# Antibody Fv mutations against a disulfide oxidoreductase

The target is a disulfide oxidoreductase from Bacteria candidate phyla: MSKIKKITKESNIAEIVNEHPEVVEVLTAFGLHCVGCFASAFDTIGEGAQIHGMIDEEIDEMIKEANKVLRRRDS

The starting Fv, numbered sequentially along each chain: VH: EVKLVESGGGLVQPGGSLKLSCATSGFTIFEDRTYWVRQNSEKRLEWVAFITQGARRIFYADIVKGRFTISRDNAKNTLYLQMSRLKSEDTAMYYCTRREQPIFIGGKLKQRDGDWGQGTLVTVSA VL: DIQMTQTTSSLSASLGDRVTISCRASQDVNKRLNWYQQKPDGTVKLLIFYATLLASGVPSRFSGSGSGTDYSLTISNLEQEDIATYFCQQRQRKSMTFGGGTKLEIL

This is the structural model for those sequences.
Amino acid sequence: MSKIKKITKESNIAEIVNEHPEVVEVLTAFGLHCVGCFASAFDTIGEGAQIHGMIDEEIDEMIKEANKVLRRRDS
Amino acid sequence: EVKLVESGGGLVQPGGSLKLSCATSGFTIFEDRTYWVRQNSEKRLEWVAFITQGARRIFYADIVKGRFTISRDNAKNTLYLQMSRLKSEDTAMYYCTRREQPIFIGGKLKQRDGDWGQGTLVTVSA
Amino acid sequence: DIQMTQTTSSLSASLGDRVTISCRASQDVNKRLNWYQQKPDGTVKLLIFYATLLASGVPSRFSGSGSGTDYSLTISNLEQEDIATYFCQQRQRKSMTFGGGTKLEIL
Repeated sequence: MSKIKKITKESNIAEIVNEHPEVVEVLTAFGLHCVGCFASAFDTIGEGAQIHGMIDEEIDEMIKEANKVLRRRDS
Repeated sequence: EVKLVESGGGLVQPGGSLKLSCATSGFTIFEDRTYWVRQNSEKRLEWVAFITQGARRIFYADIVKGRFTISRDNAKNTLYLQMSRLKSEDTAMYYCTRREQPIFIGGKLKQRDGDWGQGTLVTVSA
Repeated sequence: DIQMTQTTSSLSASLGDRVTISCRASQDVNKRLNWYQQKPDGTVKLLIFYATLLASGVPSRFSGSGSGTDYSLTISNLEQEDIATYFCQQRQRKSMTFGGGTKLEIL
């Protein structure tokens, strides 16, 4: 298990890219293409999503889906 | 070149129905966030309906919920707005538009053009 | 729901002037704020997104500023083509509320 136990808007993008490629797939499915590209420009998932024009309701759903994927790695 | 062309507007009585179309080219509508916005005679802008990338979610403004349905035909690259039980306050110019996805150019974040169609007029009058 | 207020509905200025158009949100919108230009023929263009970032193809004489609840659009060195109505919009919540608009006229 990486040091990320729960994904939030404040979660660090670079840590997710490096440690949880399965979560990156969720981000891409919600329209955050080239997550590695914007990891160098933004610190957090929330900021990256906001600049991509996602409203809070979309971001909340993305975070929920990301945590479902993360929990599948935990027993 | 991105183009959005609305059609299907017209004069309709209260309680009636209309289906608006937005023919698009220059982008793929299933890969973008697209929506309908309306402008009334007082020039007030209101968003109406919004469909997310891959149709994962559909959102409606509260004042149209249950009466309007947004949809799309990916093969025809066309966005639709089915309007039912129309009211006088639905009279407006209806625009389709897309949420531009940012891109990196020279290491800087840039948003592409925020493209709107020319609009189609819906008049609801007895 | 988030209300967006543009208290100035109409502005007059001269060619070459600098003007500032204000927009206030009823709650913090975290820089999730767009500015649009609507020309007299009805054509609408995105000018500014994320409060401060210029949309593609927009002249550098346009700039956005602000945070929290208070935002501004500044137009420097006004040109004839800048005759338009300018709208702010919040992109924080699904209501995606627009301001009432500020009509700019050039004397």

Every structure and outcome here comes from computation, and no binding has been measured.

## CDR-L3 and CDR-H3

Step 1 changes Q to T at light position 92, in CDR-L3, and scores level with the parent sequence. The side-chain hydrogen bond to target D56 disappears, while the bond between their backbones survives. Neighboring light R93 also loses its salt bridge to target E57. Neither lost interaction looks essential, and Q92 stays.

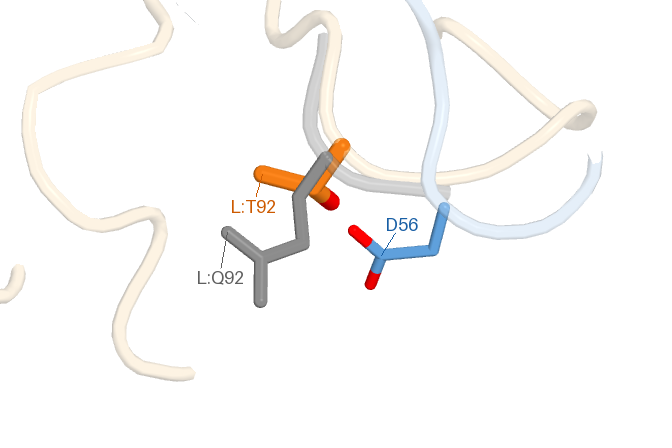
Q to T at light position 92 beside target D56, with the old side chain gray, the new one orange and target residues blue. Here and below, any dashes link polar atoms that lie close in one sampled model; the description keeps to bonds found in a majority of the models.

Step 2, Q to N at heavy position 101 in CDR-H3, is predicted to stabilize the complex and is carried forward. Glutamine hydrogen-bonds to the backbone of target G31, whereas the shorter asparagine only brushes target G31, H33 and H52. The contacts don't explain the gain.

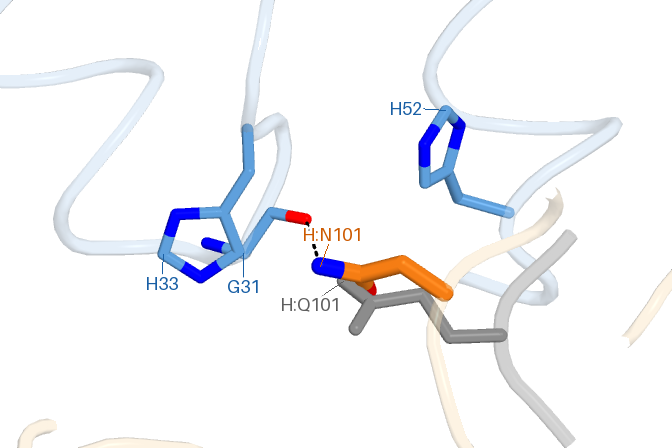
Q to N at heavy position 101, with target G31, H33 and H52.

In step 3, M to V at light position 96 scores below the parent sequence. Methionine rests against target I55, which valine scarcely reaches. Both are hydrophobic, so the likely difference is length: a long, flexible side chain can span a gap that a short, branched one leaves open. M96 stays.

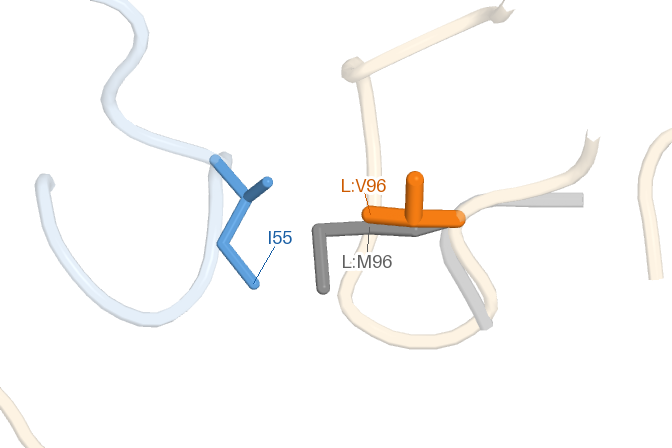
M to V at light position 96, with target I55.

Step 4 tries K to T at light position 94 and is predicted to destabilize the complex. Lysine lies against target E57 and hydrogen-bonds to it through its own backbone. Threonine touches target I55 and E57 but loses that bond, which may account for the drop. K94 is retained.

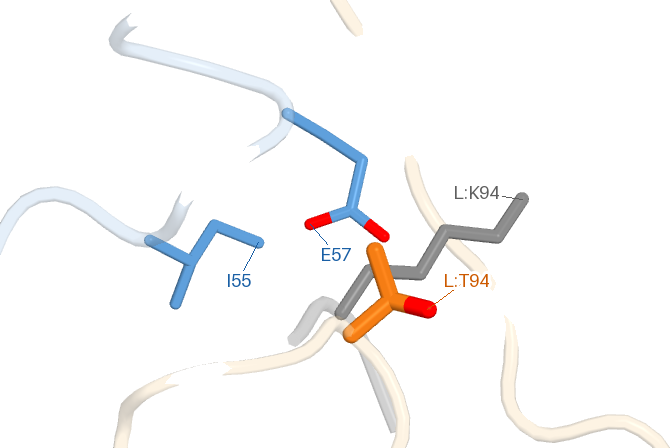
K to T at light position 94, with target I55 and E57.

With R to Y at light position 93, step 5 scores far below the parent sequence and is discarded. Arginine contacts target D56 and forms a salt bridge with E57, but the tyrosine variant yields no reliable bound model. Step 1 loses that bridge harmlessly, so a bulky ring upsetting the loop seems a likelier cause than the missing charge.

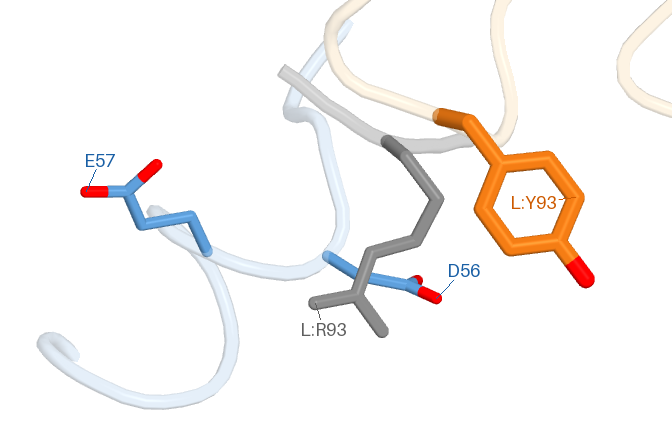
R to Y at light position 93, with target D56 and E57.

## Around target Q50, I51 and E58

Step 6 combines A to I at heavy position 55 with R to F at light position 91. The pair is predicted to stabilize the complex, and both enter the parent sequence. Light R91 hydrogen-bonds to the backbone of target G53; phenylalanine instead lies against that glycine, whose lack of a side chain leaves room for a ring. Light F49 also gains contact with target I51. Heavy position 55, in CDR-H2, has no consistent target contact here, but neither mutation is tested alone, so the credit can't be assigned.

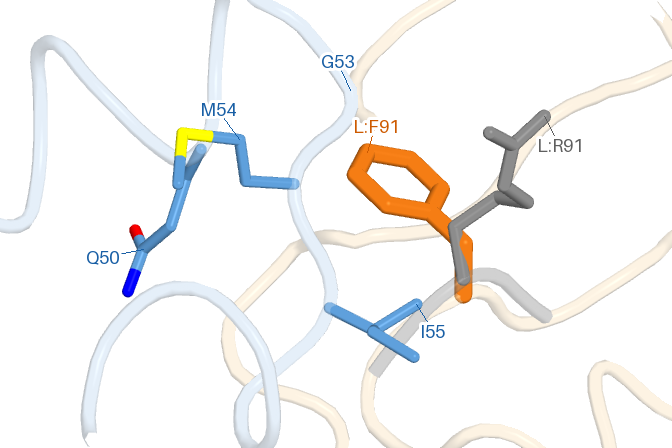
R to F at light position 91, with target Q50, G53, M54 and I55.

Step 7, L to S at heavy position 109 in CDR-H3, leaves predicted stability about unchanged. Leucine covers target F42 and I51, while serine only grazes I51. Heavy F104 picks up target I51 and H52, perhaps compensating for the lost hydrophobic contact. L109 stays.

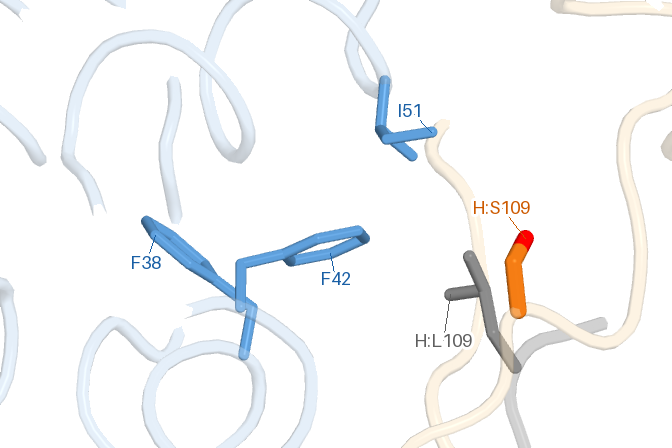
L to S at heavy position 109, with target F38, F42 and I51.

Step 8 makes two CDR-H2 mutations, F to Y at heavy position 50 and T to R at heavy position 52, and scores below the parent sequence. The ring at 50 trades contact with target I55 for a hydrogen bond to E58. Where threonine hardly meets target E58, arginine reaches F30 and forms salt bridges with E58 and E61. Heavy P102 loses target I51. The new polar bonds may not repay the lost hydrophobic contact and the cost of shedding water. Neither mutation is kept.

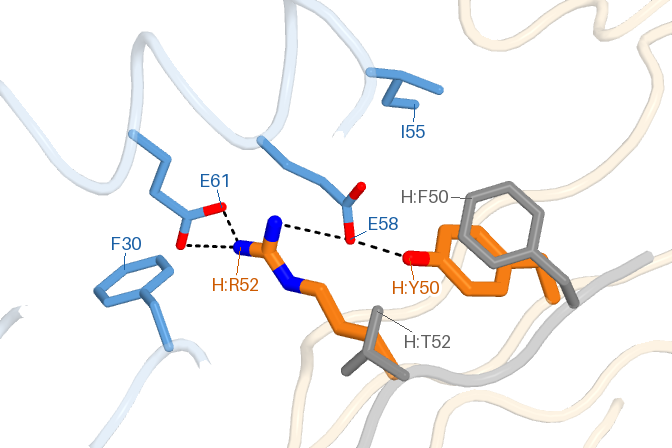
T to R at heavy position 52 and F to Y at heavy position 50, with target F30, I55, E58 and E61.

In step 9, R to P at light position 32 and Y to W at light position 50 together make no appreciable difference to predicted stability. Proline, in CDR-L1, keeps contact with target Q50 but gives up the salt bridge to D56. Tryptophan, in CDR-L2, preserves tyrosine's contacts with target Q50 and I51 and extends to F42 and E47. The effects could cancel or both be small. The parent sequence stands.

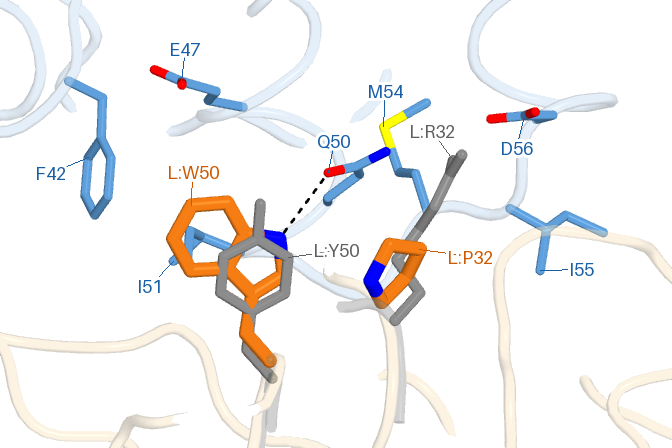
Y to W at light position 50 and R to P at light position 32, with target F42, E47, Q50, I51, M54, I55 and D56.

## CDR-H3, CDR-L1 and CDR-H2

Step 10 changes E for nothing else than the ring at heavy position 104, an F to E mutation, and scores about even with the parent sequence. Phenylalanine sits on the hydrophobic patch of target F38, A41 and F42, while glutamate merely skims C37 and S40. That patch apparently contributes less than its chemistry suggests. F104 stays.

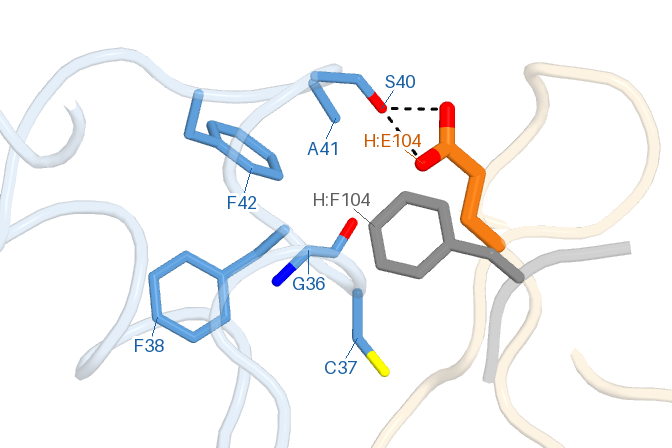
F to E at heavy position 104, with target G36, C37, F38, S40, A41 and F42.

N to H at heavy position 101, step 11, is predicted to be neutral and is not adopted. In the current model, asparagine lies against target H33 and H52, and histidine keeps only H33. Neither has the original glutamine's bond to target G31, which again suggests that it is dispensable.

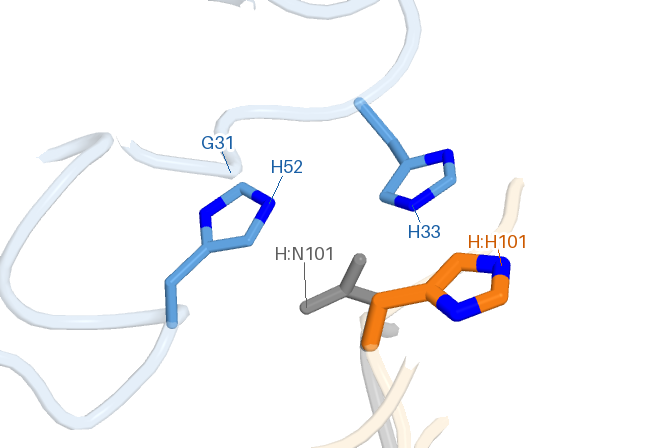
N to H at heavy position 101, with target G31, H33 and H52.

Step 12, R to S at light position 32, scores above the parent sequence and replaces it. Serine gives up the salt bridge to target D56 and hydrogen-bonds to Q50. The backbone of light N30 now also bonds to target Q50, light Y50 shifts its hydrogen bond from Q50 to E47, and heavy Q53 bonds to the backbone of target H52. A small polar residue plausibly lets this network settle. Proline in step 9 also removes the arginine, but cannot donate a hydrogen bond.

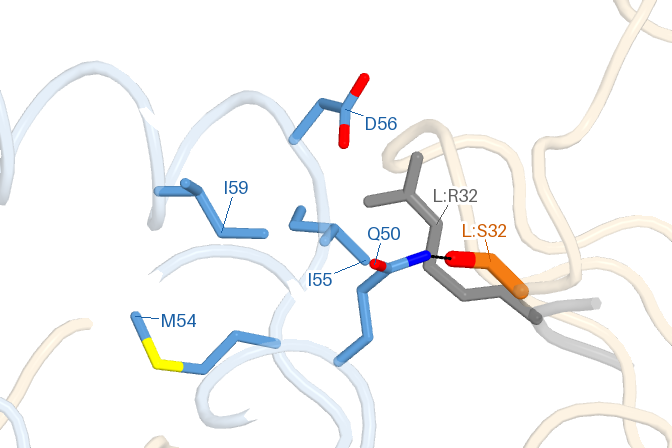
R to S at light position 32, with target Q50, M54, I55, D56 and I59.

For step 13, Q to S at heavy position 53, predicted stability holds steady. The shorter serine loses the bond to the backbone of target H52 and only lightly meets F30 and G31. That bond is therefore unlikely to be the main source of the gain in step 12. Q53 remains.

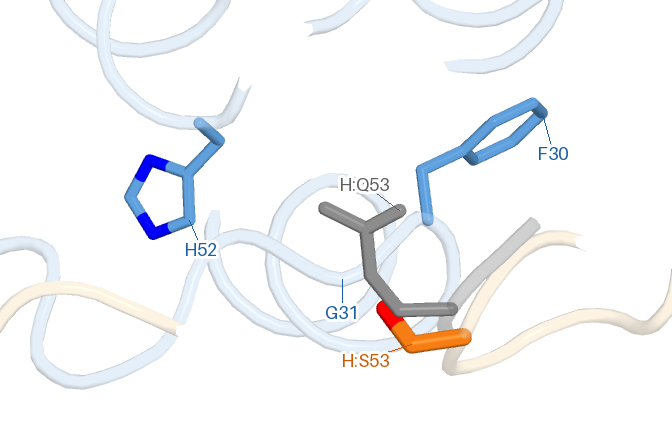
Q to S at heavy position 53, with target F30, G31 and H52.

## Along the target stretch from E47 to E58

Step 14 pairs R to H at heavy position 99 with Y to L at light position 50, and scores much like the parent sequence. Histidine preserves arginine's hydrogen bond to the backbone of target I51 and adds contact with H52 and G53. Leucine loses target E47 but still covers Q50 and I51. The features that matter may be the ones both versions share. Neither mutation is adopted.

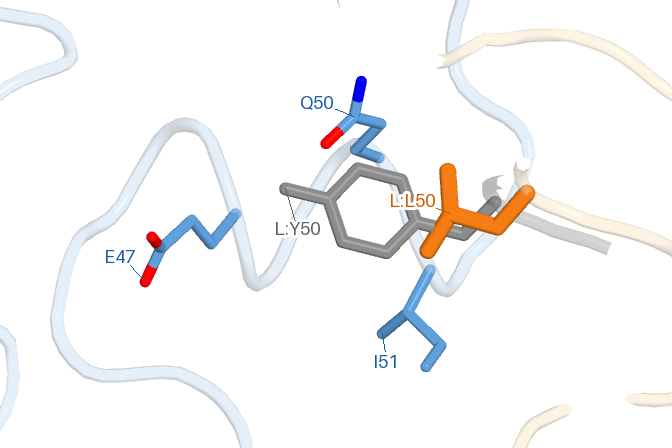
Y to L at light position 50, with target E47, Q50 and I51.

Step 15, R to V at heavy position 33 plus G to K at heavy position 54, is predicted to destabilize the complex. From CDR-H1, arginine bonds to the backbone of target G53 and forms a salt bridge with E58; valine makes no lasting contact. Position 54 is marginal either way, with lysine just grazing target A29. Losing R33 is the natural suspect, although replacing a flexible glycine could also strain CDR-H2. Both mutations are dropped.

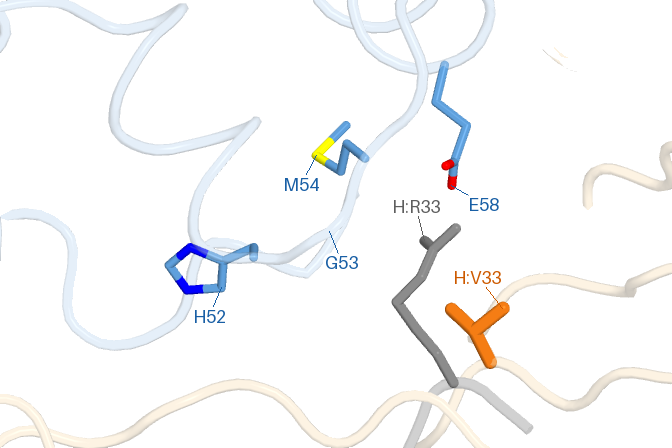
R to V at heavy position 33, with target H52, G53, M54 and E58.

Step 16 introduces F to H at heavy position 104 and R to E at light position 93, with little change in predicted stability. Histidine largely leaves the target patch of C37, F38 and A41, echoing step 10. Light R93 by now only brushes target I55, D56 and E57, and glutamate only I55, so positive charge seems unnecessary there. Light K94 also loses its backbone bond to target E57, which makes that bond an incomplete explanation for step 4. The parent sequence is kept.

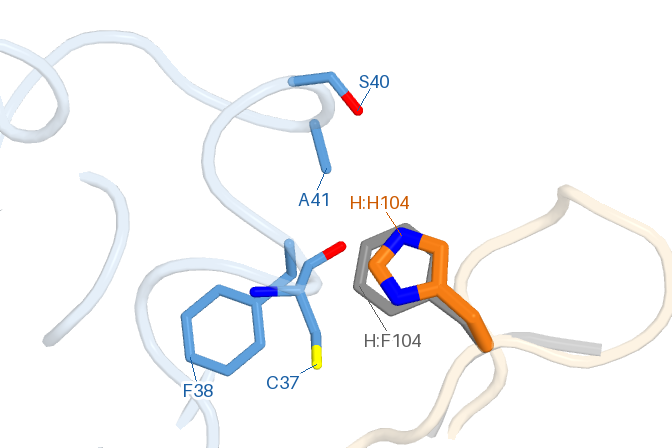
F to H at heavy position 104, with target C37, F38, S40 and A41.

In step 17, K to E at heavy position 108 and K to V at light position 94 score on a par with the parent sequence and are not kept. Neither residue at 108 consistently meets the target. Valine at 94 touches target I55 and E57 and, unlike the similarly shaped threonine, retains the backbone bond to E57. Backbone placement may matter more here than lysine's charge.

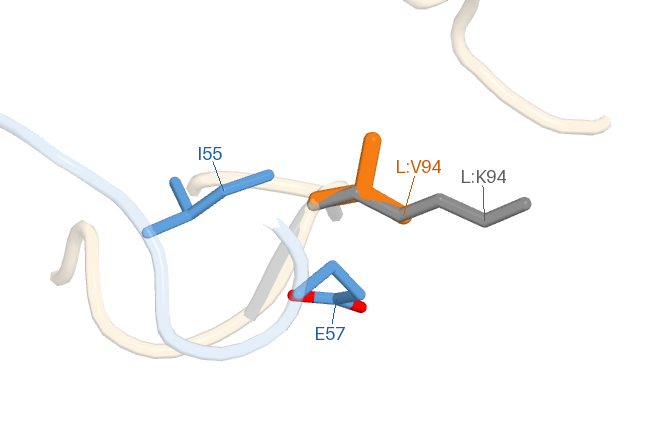
K to V at light position 94, with target I55 and E57.

## The interface as a whole

The best design comes from step 12: VH: EVKLVESGGGLVQPGGSLKLSCATSGFTIFEDRTYWVRQNSEKRLEWVAFITQGIRRIFYADIVKGRFTISRDNAKNTLYLQMSRLKSEDTAMYYCTRRENPIFIGGKLKQRDGDWGQGTLVTVSA VL: DIQMTQTTSSLSASLGDRVTISCRASQDVNKSLNWYQQKPDGTVKLLIFYATLLASGVPSRFSGSGSGTDYSLTISNLEQEDIATYFCQQFQRKSMTFGGGTKLEIL

It carries Q to N at heavy position 101, A to I at heavy position 55, R to F at light position 91 and R to S at light position 32. It scores far above the starting design, with a confidently predicted interface. In this model, heavy I55 does reach the target, lying against A29 and F30 and forming a backbone hydrogen bond with A29.

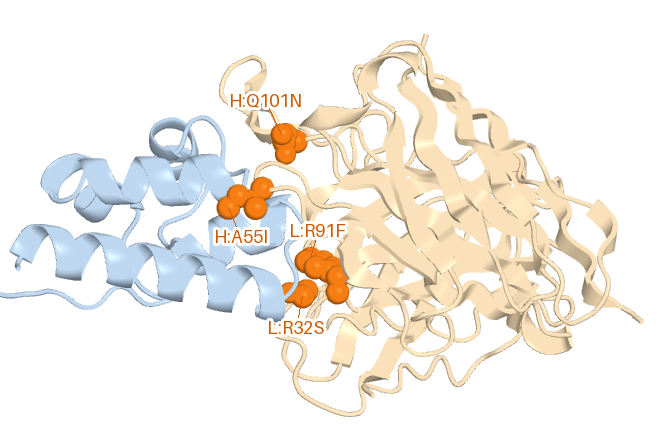
The final complex, with the target pale blue, the binder pale orange and side chains that differ from the start shown as orange spheres.

The predictions favor a close fit along target Q50 to E58. That means a long hydrophobic side chain at light position 96 for target I55, a small hydrogen-bonding residue at light position 32 for Q50, and a CDR-L3 backbone placed against D56 and E57. Asparagine or histidine suits heavy position 101. On evidence from paired mutations only, they also favor arginine at heavy position 33 for target G53 and E58, and phenylalanine at light position 91 together with isoleucine at heavy position 55.

Heavy positions 53, 104 and 109 and light position 50 appear tolerant. The predictions argue against tyrosine at light position 93, threonine at light position 94, valine at light position 96, and tyrosine with arginine at heavy positions 50 and 52. Although this target surface is acidic, extra salt bridges are no sure route to better predicted binding.